# Nanobody substitutions at the surface of an HPr protein

The target was an HPr family phosphocarrier protein from Alicyclobacillaceae.

Target sequence: MVQQSVKIALVRGLAARPAAEFVKMASSFESRVRIGRNGQWVDAKSILGVMSMALSQGDEIIVQADGADEDVALASLVKFLSAPGL

Starting nanobody (VHH) sequence: QVQLVESGGALVQPGGSLRLSCAASGFTVRDAYMRWYRQAPGKEREWVAGIAAGGDITSYEDSVEGRFTISRDDARNTVYLQMNSLKPEDTAVYYCAAVDPDDYGEFYDYWGQGTQVTVSS

Predicted structure:
């Protein structure tokens, strides 16, 4: 299991479209992936879970990956969240 | 139009080596999470290796780690799987897979037609 803290740089945060892209990317990994804030964790492969966190640009979260491709998953998701997005 | 074409599969003896290629068109491989899968007769397809978009981070299924290396040639828009120390249990059809980074849609994996690897004495 690996995890990393990330400050969301996405201009729109994890609103509907960026959240859908995030969940699509997360779903491509074999690992279990979660995002956490203030001790609350949601499944990164669940659109409802991700949107329920109401994350905005500048919010700090933890990305956690556990599985055979955990290093690729963590790196990819942190990179997505660290870009300004469209 | 997205296409993935695998090549390089062959019959080899145990302990041998092969390099598989996956030539991509319709998208840039550097922008996508590229993966190799394999399927032996009568078994389910299994993930073998992956290489992250935009970088050189790689991951491997436990049984191939240390023997297989996934790599990418951005200039040729091609992904490779270098397979060393091959065993009979590596016998399978090997598939390259990608999610198009420019396409929004659920379960939009693109797959090649596969290349046969046979490891036998």
């Amino acid at each position: 299991m690996v995890q990393q803290s990330v400050k969301i740089a996405l201009v729109r945060g994890l609103a509907a479209r960026p959240a859908a892209e995030f969940v699509k990317m997360a779903s491509s990994f074999e690992s279990r992936v979660r995002i956490g804030r203030n001790g609350q964790w949601v499944d990164a492969k669940s659109i409802l879970g991700v949107m329920s966190m109401a994350l905005s640009q500048g919010d700090e979260i933890i990305v956690q990956a556990d599985g055979a491709d955990e290093d690729v998953a963590l790196a990819s998701l942190v990179k997505f969240l660290s870009a300004p997005g469209l | 139009q997205v296409q993935l074409v695998e090549s390089g599969g062959a019959l080899v003896q145990p302990g041998g080596s092969l390099r598989l290629s996956c030539a991509a068109s319709g998208f840039t491989v550097r922008d996508a999470y590229m993966r190799w899968y394999r399927q032996a007769p009568g078994k389910e397809r299994e993930w073998v290796a992956g290489i992250a978009a935009g970088g050189d981070i790689t991951s491997y299924e436990d049984s191939v780690e240390g023997r297989f290396t996934i790599s990418r040639d951005d200039a040729r828009n091609t992904v490779y799987l270098q397979m060393n120390s091959l065993k009979p249990e590596d016998t399978a059809v090997y598939y390259c897979a990608a999610v198009d980074p420019d396409d929004y849609g659920e379960f939009y994996d693109y797959w090649g037609q596969g290349t046969q690897v046979t490891v036998s004495s």

Residues are numbered sequentially along each chain, not by an antibody scheme. All structures and effects on binding were computed, so they are plausible estimates rather than measurements.

One side of the target site was a helix bearing E21, K24, M25 and S28, followed by loop residues F29 and E30. The other ran from loop residues A68 and D69 into a helix bearing D71, V72, S76, K79 and F80. The starting nanobody met this surface with all three CDRs and with its framework residues Y37 and W47. Each trial was made from, and compared with, the best design so far, called the parent.

## 1. Y33F and Y104N

In the binder's CDR1, Y33 packed against target F29 and V72 and hydrogen-bonded to target D69, while Y104 in CDR3 lay against target E21. Predicted binding was reduced, and the parent was kept. The variant could not be placed reliably on the target. Losing either the hydroxyl at 33 or the ring at 104 could have been responsible.

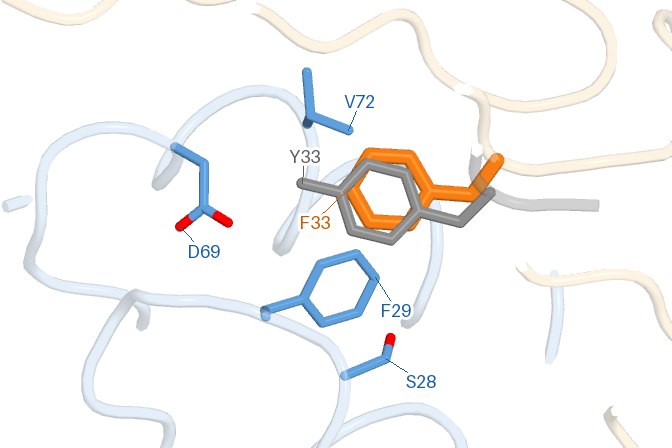
Y33F is shown with the old side chain in gray, the new one in orange, and target S28, F29, D69 and V72 in blue. The close-ups each come from a single predicted structure, whose polar contacts are dashed; a bond that most other predictions lack is treated as absent in the text.

## 2. S59T

Binder S59, in CDR2, rested against target D69. Threonine was predicted to destabilize the complex and was not kept. No dependable binding geometry emerged, but a branch so near the backbone may have fitted poorly against the target loop.

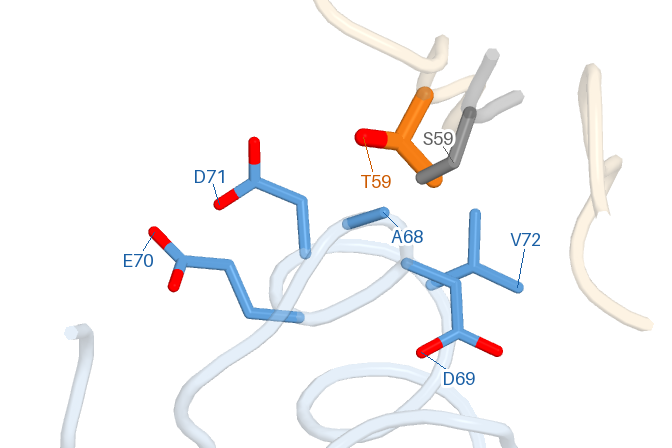
S59T is shown beside target A68, D69, D71 and V72.

## 3. S59R and D103E

Binder S59 touched target D69, and the backbone of D103 in CDR3 hydrogen-bonded to target K24. The pair gave a predicted loss and was dropped. The binder's position became uncertain. Arginine complements an acidic patch in charge, but it may have been too long here, and D103E could also have contributed.

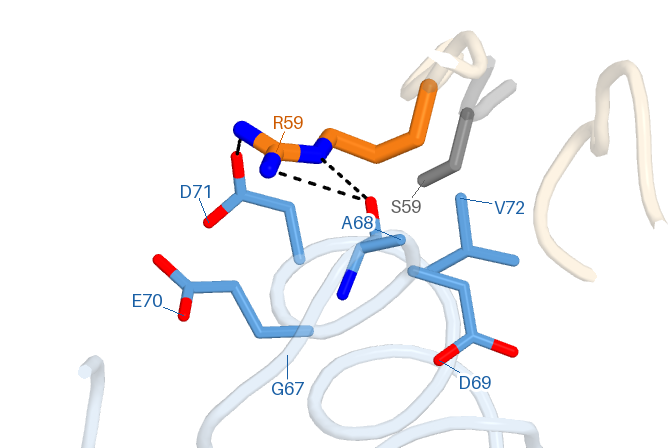
S59R is shown near target D69, E70 and D71.

## 4. R35Y and T58M

Binder R35, in CDR1, hydrogen-bonded to the backbone of target S28, while T58 in CDR2 only grazed target V72. These substitutions were predicted to diminish binding, so the parent stayed. There was no trustworthy model of the complex. Tyrosine may have failed to replace the arginine's bond, although the two effects were not separated.

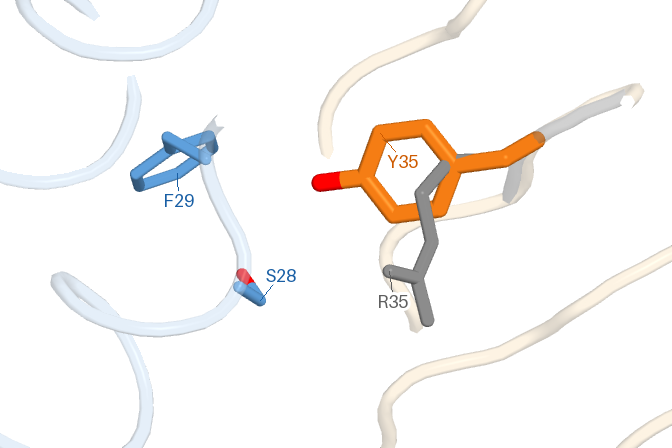
R35Y is overlaid on the parent's pose beside target S28 and F29.

## 5. Y33F and S59W

Binder Y33 and S59 both contacted target D69, and Y33 also lay against target F29 and V72. The modelled interface deteriorated, and neither substitution was retained. With no reliable placement to inspect, the missing hydroxyl and crowding by tryptophan were both plausible causes.

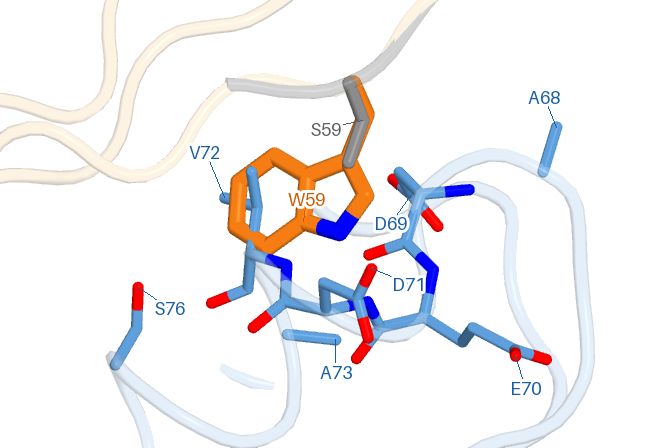
S59W is overlaid on the parent's pose near target A68, D69, D71 and V72.

## 6. A53R

Binder A53, in CDR2, made only marginal contact with target K79. Arginine reduced predicted binding and was set aside. The bound arrangement was uncertain, but a long, positively charged side chain was probably a poor neighbour for lysine.

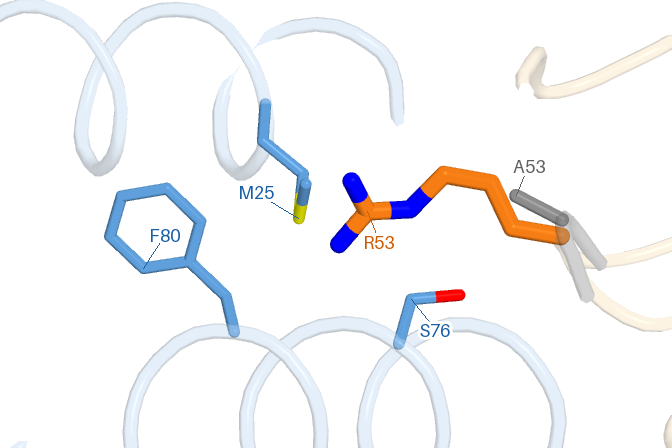
A53R is overlaid on the parent's pose with target M25, S76 and F80.

## 7. A53P and G54D

Binder A53 and G54 each brushed target K79. The result was a predicted loss, leaving the parent in place. No convincing complex was obtained. Adding proline and removing glycine both restrict the backbone, so an altered CDR2 turn may have outweighed any attraction between aspartate and lysine.

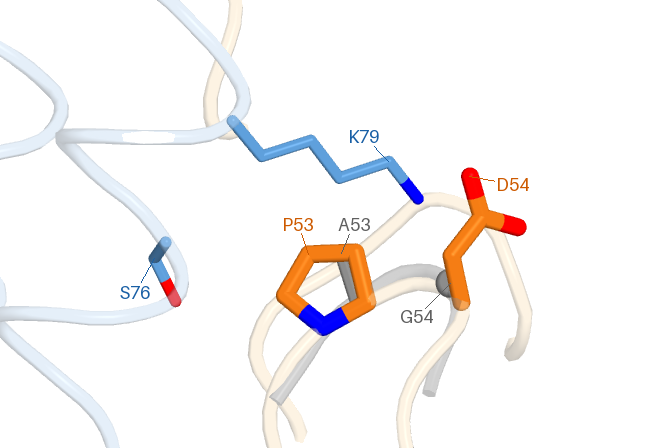
A53P and G54D are overlaid on the parent's pose beside target S76 and K79.

## 8. S59N

Binder S59 sat against target D69, just before the start of a helix. Asparagine was predicted to stabilize the complex, and this variant became the parent.

N59 packed against target A68, D69, D71 and V72. It hydrogen-bonded to the backbone of target D71 and V72, and to the D71 side chain. An amide can both donate and accept hydrogen bonds, which suits the exposed backbone at a helix end. Asparagine apparently had a reach and shape that serine, threonine, arginine and tryptophan lacked. Across the interface, binder F107 also gained packing against target E21, K24 and M25.

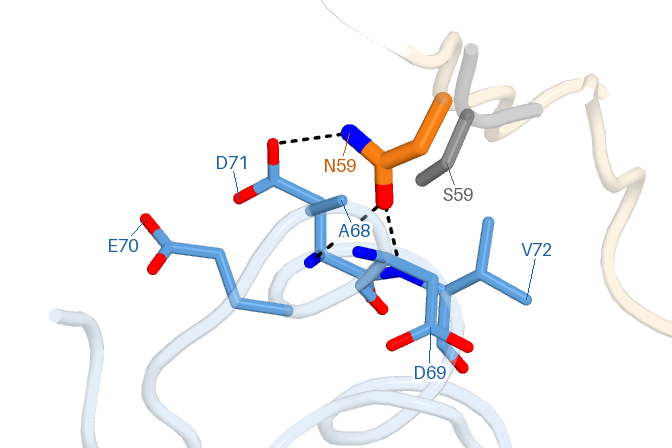
S59N is shown beside target A68, D69, D71 and V72.

## 9. G55T and F107M

Binder G55, in CDR2, had no consistent target contact. F107, in CDR3, packed against target E21, K24, M25 and F80, and its backbone hydrogen-bonded to K24. Predicted binding was greatly improved, and both substitutions were carried forward.

M107 kept the same packing partners, but its backbone now bonded to target E21. Binder E106 came close to that glutamate too, despite their like charges. Flexible methionine may have fitted the patch better than a rigid ring. T55 made no lasting contact, but an indirect contribution through the shape of CDR2 could not be excluded.

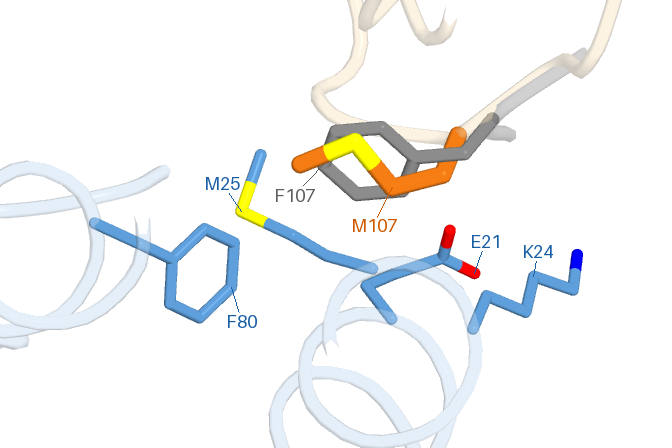
F107M is shown among target E21, K24, M25 and F80.

## 10. R35Y

In this parent, binder R35 only skimmed target S28. Tyrosine alone caused a large predicted loss and was rejected. The binder no longer had a well-defined placement. So faint a contact did not explain the result, though the ring may have crowded the interface or disturbed neighbouring binder residues.

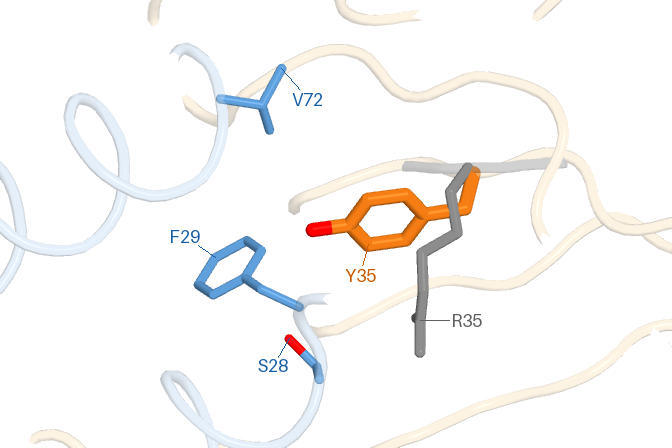
R35Y is overlaid on the parent's pose near target S28, F29 and V72.

## 11. G105V and M107L

Binder G105 lightly touched target E21, while M107 lay against target E21, K24, M25 and F80. The modelled interface deteriorated sharply, and the parent was retained.

The binder shifted, leaving V105 just touching target R17 and L107 just touching target K24. Binder E106 moved away from target E21. Valine may have distorted CDR3, or branched leucine may have fitted poorly where methionine had lain.

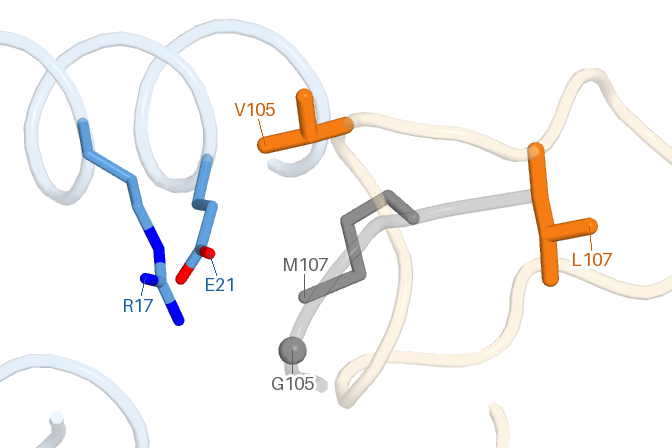
G105V and M107L are shown near target R17 and E21, with the parent overlaid on the new pose.

## 12. Y33E and M107Y

Binder Y33 covered target F29 and V72 and bonded to target D69, while M107 occupied the patch around target M25 and F80. The pair was predicted to destabilize the complex severely and was discarded. No reliable structure resulted. Glutamate probably sacrificed ring packing and brought negative charge near target D69, but this trial could not separate that from M107Y.

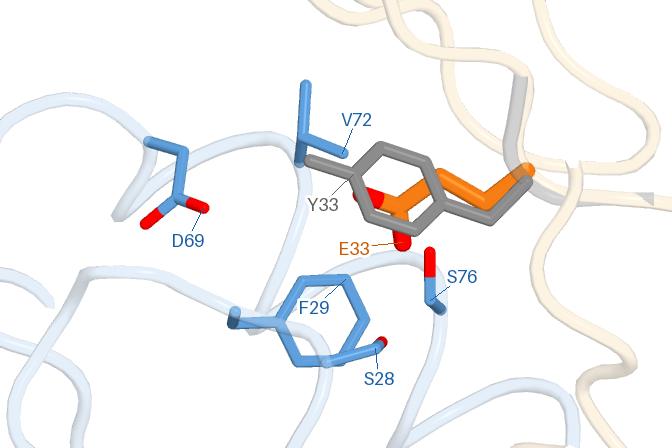
Y33E is overlaid on the parent's pose with target F29, D69 and V72.

## 13. A52L and E106Y

Binder A52, in CDR2, packed against target V72. Binder E106 lay against target E21 and formed a salt bridge with target K24. Predicted binding fell steeply, so the parent stood. The variant's position was unresolved. Leucine may have overfilled a tight space, and tyrosine could not supply the salt bridge.

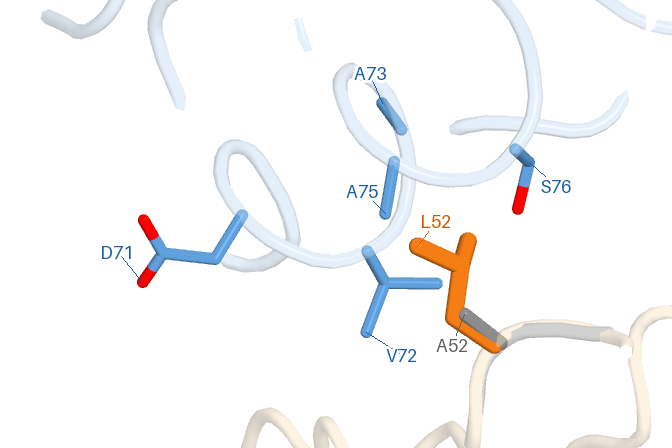
A52L is overlaid on the parent's pose near target V72, A75 and S76.

## 14. E106G and M107Q

Binder E106 paired with target K24, while M107 bonded through its backbone to target E21 and packed around target M25 and F80. This trial produced a large predicted loss, and neither change was kept.

G106 scarcely reached target K24, and Q107 had no stable contact. Binder N59 lost its packing against target A68, and binder Y104 its backbone bond to target R17. Removing a salt bridge and a nonpolar side chain together probably loosened CDR3.

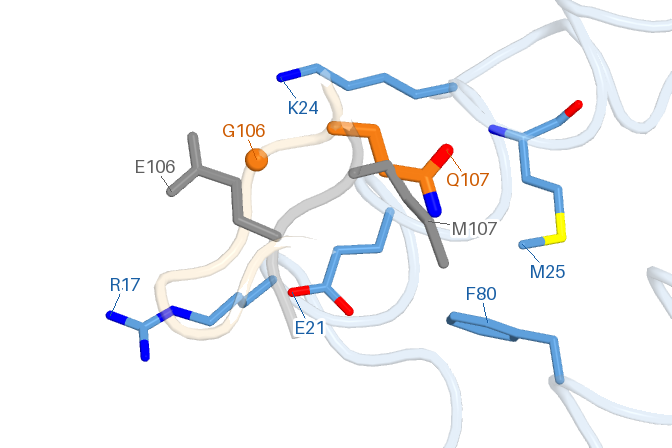
E106G and M107Q are shown with target R17, E21, K24, M25 and F80.

## 15. M107G

Binder M107 contacted target E21, K24, M25 and F80. Removing its side chain was predicted to diminish binding, so methionine stayed.

G107 only brushed target E21 and K24, and binder E106 left target E21. Binder P101 gained packing against target M25, while binder Y104 exchanged its backbone bond to target R17 for packing. These adjustments may have partly compensated. The loss was milder than in trials 11 and 14, suggesting that G105V and E106G had costs of their own.

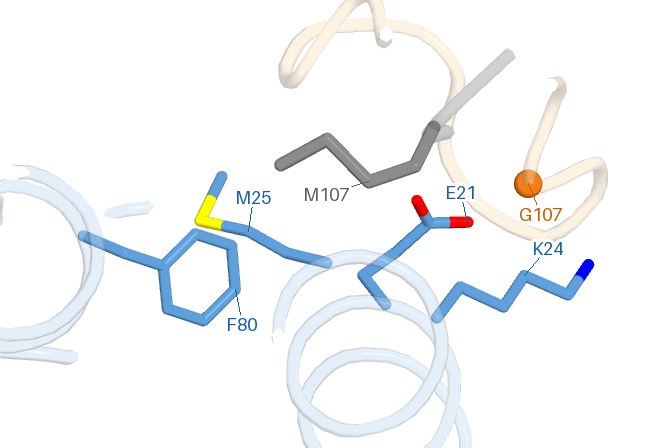
M107G is shown among target E21, K24, M25 and F80.

## 16. I57V and M107Y

Binder I57, in CDR2, rested on target D71 and V72, and M107 on target E21, K24, M25 and F80. Predicted binding was reduced, and the parent was kept.

V57 preserved its contacts and added target A75. Y107 retained the backbone bond to target E21 and packing against target M25 and F80, but no longer packed against E21 or K24. The ring may have followed this surface less closely, although I57V could share the blame. Since Y107 could be accommodated here, Y33E became the likelier cause of the larger loss in trial 12.

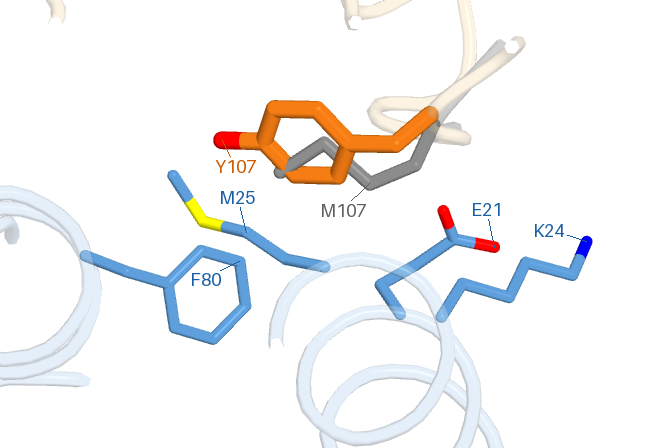
M107Y is shown beside target E21, K24, M25 and F80.

## 17. Y33N and E106R

Binder Y33 engaged target F29, D69 and V72, while E106 sat by target E21 and K24. The modelled interface deteriorated greatly, and both substitutions were dropped. No credible bound arrangement emerged. Asparagine probably could not replace the ring's packing, and arginine may have been repelled by target K24 even if it suited E21.

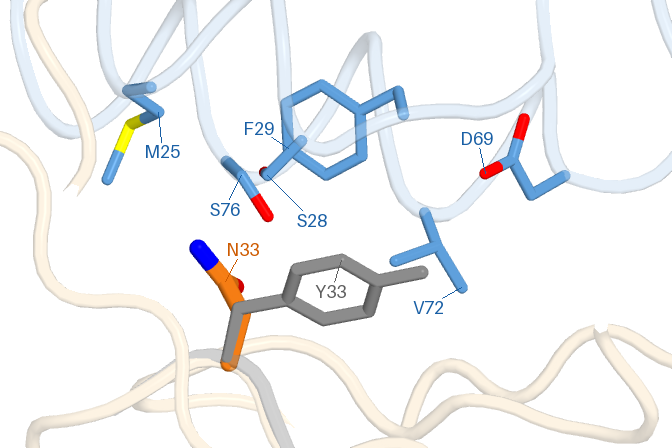
Y33N is overlaid on the parent's pose near target F29, D69 and V72.

## 18. A53E and Y108Q

Binder A53 made glancing contact with target S76 and K79, while Y108 in CDR3 had no persistent partner on the target. The pair was predicted to boost binding and was carried forward.

E53 hydrogen-bonded to target S76 and packed against S76 and K79, whereas Q108 made no consistent contact. An acidic side chain plausibly suited the nearby lysine, in keeping with the predicted loss for arginine in trial 6. The contacts pointed to A53E, but it was not tested alone.

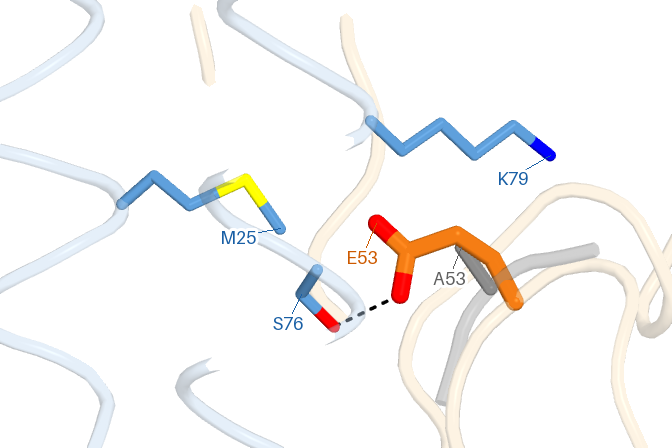
A53E is shown with target M25, S76 and K79.

## What the predictions favored

The best design carried A53E, G55T, S59N, F107M and Y108Q. Its interface was modelled with confidence, and its predicted binding was greatly improved over the start.

Final sequence: QVQLVESGGALVQPGGSLRLSCAASGFTVRDAYMRWYRQAPGKEREWVAGIAEGTDITNYEDSVEGRFTISRDDARNTVYLQMNSLKPEDTAVYYCAAVDPDDYGEMQDYWGQGTQVTVSS

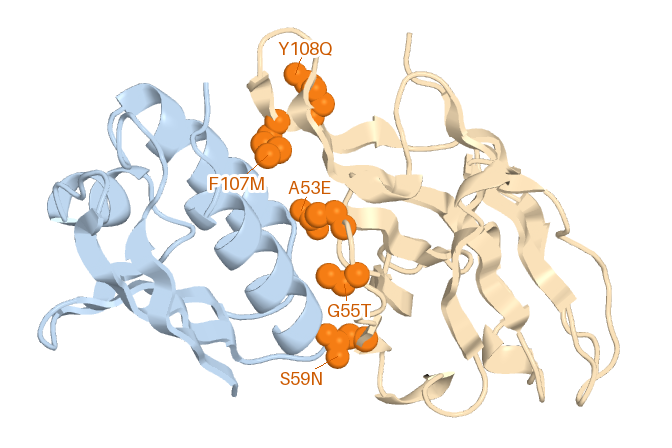
The final complex is shown with the target in pale blue, the binder in pale orange, and side chains that differ from the start as orange spheres.

Around target D69 to V72, the predictions favored a compact amide at binder position 59, supported by packing from binder A52 and I57. They favored keeping binder Y33 over target F29 and V72, with framework Y37 bonding to target E30 and W47 lying against target E30, A68 and D69. On the other helix, the preferred CDR3 offered flexible, nonpolar M107 to the patch around target M25, and acidic E106 to target K24. Glutamate at binder position 53 appeared to suit target S76 and K79.

Single substitutions in the binder argued against tyrosine at 35, arginine at 53, threonine at 59 and glycine at 107. With less certainty, paired substitutions argued against bulk at 52 or 59, and against replacing Y33, G105 or E106.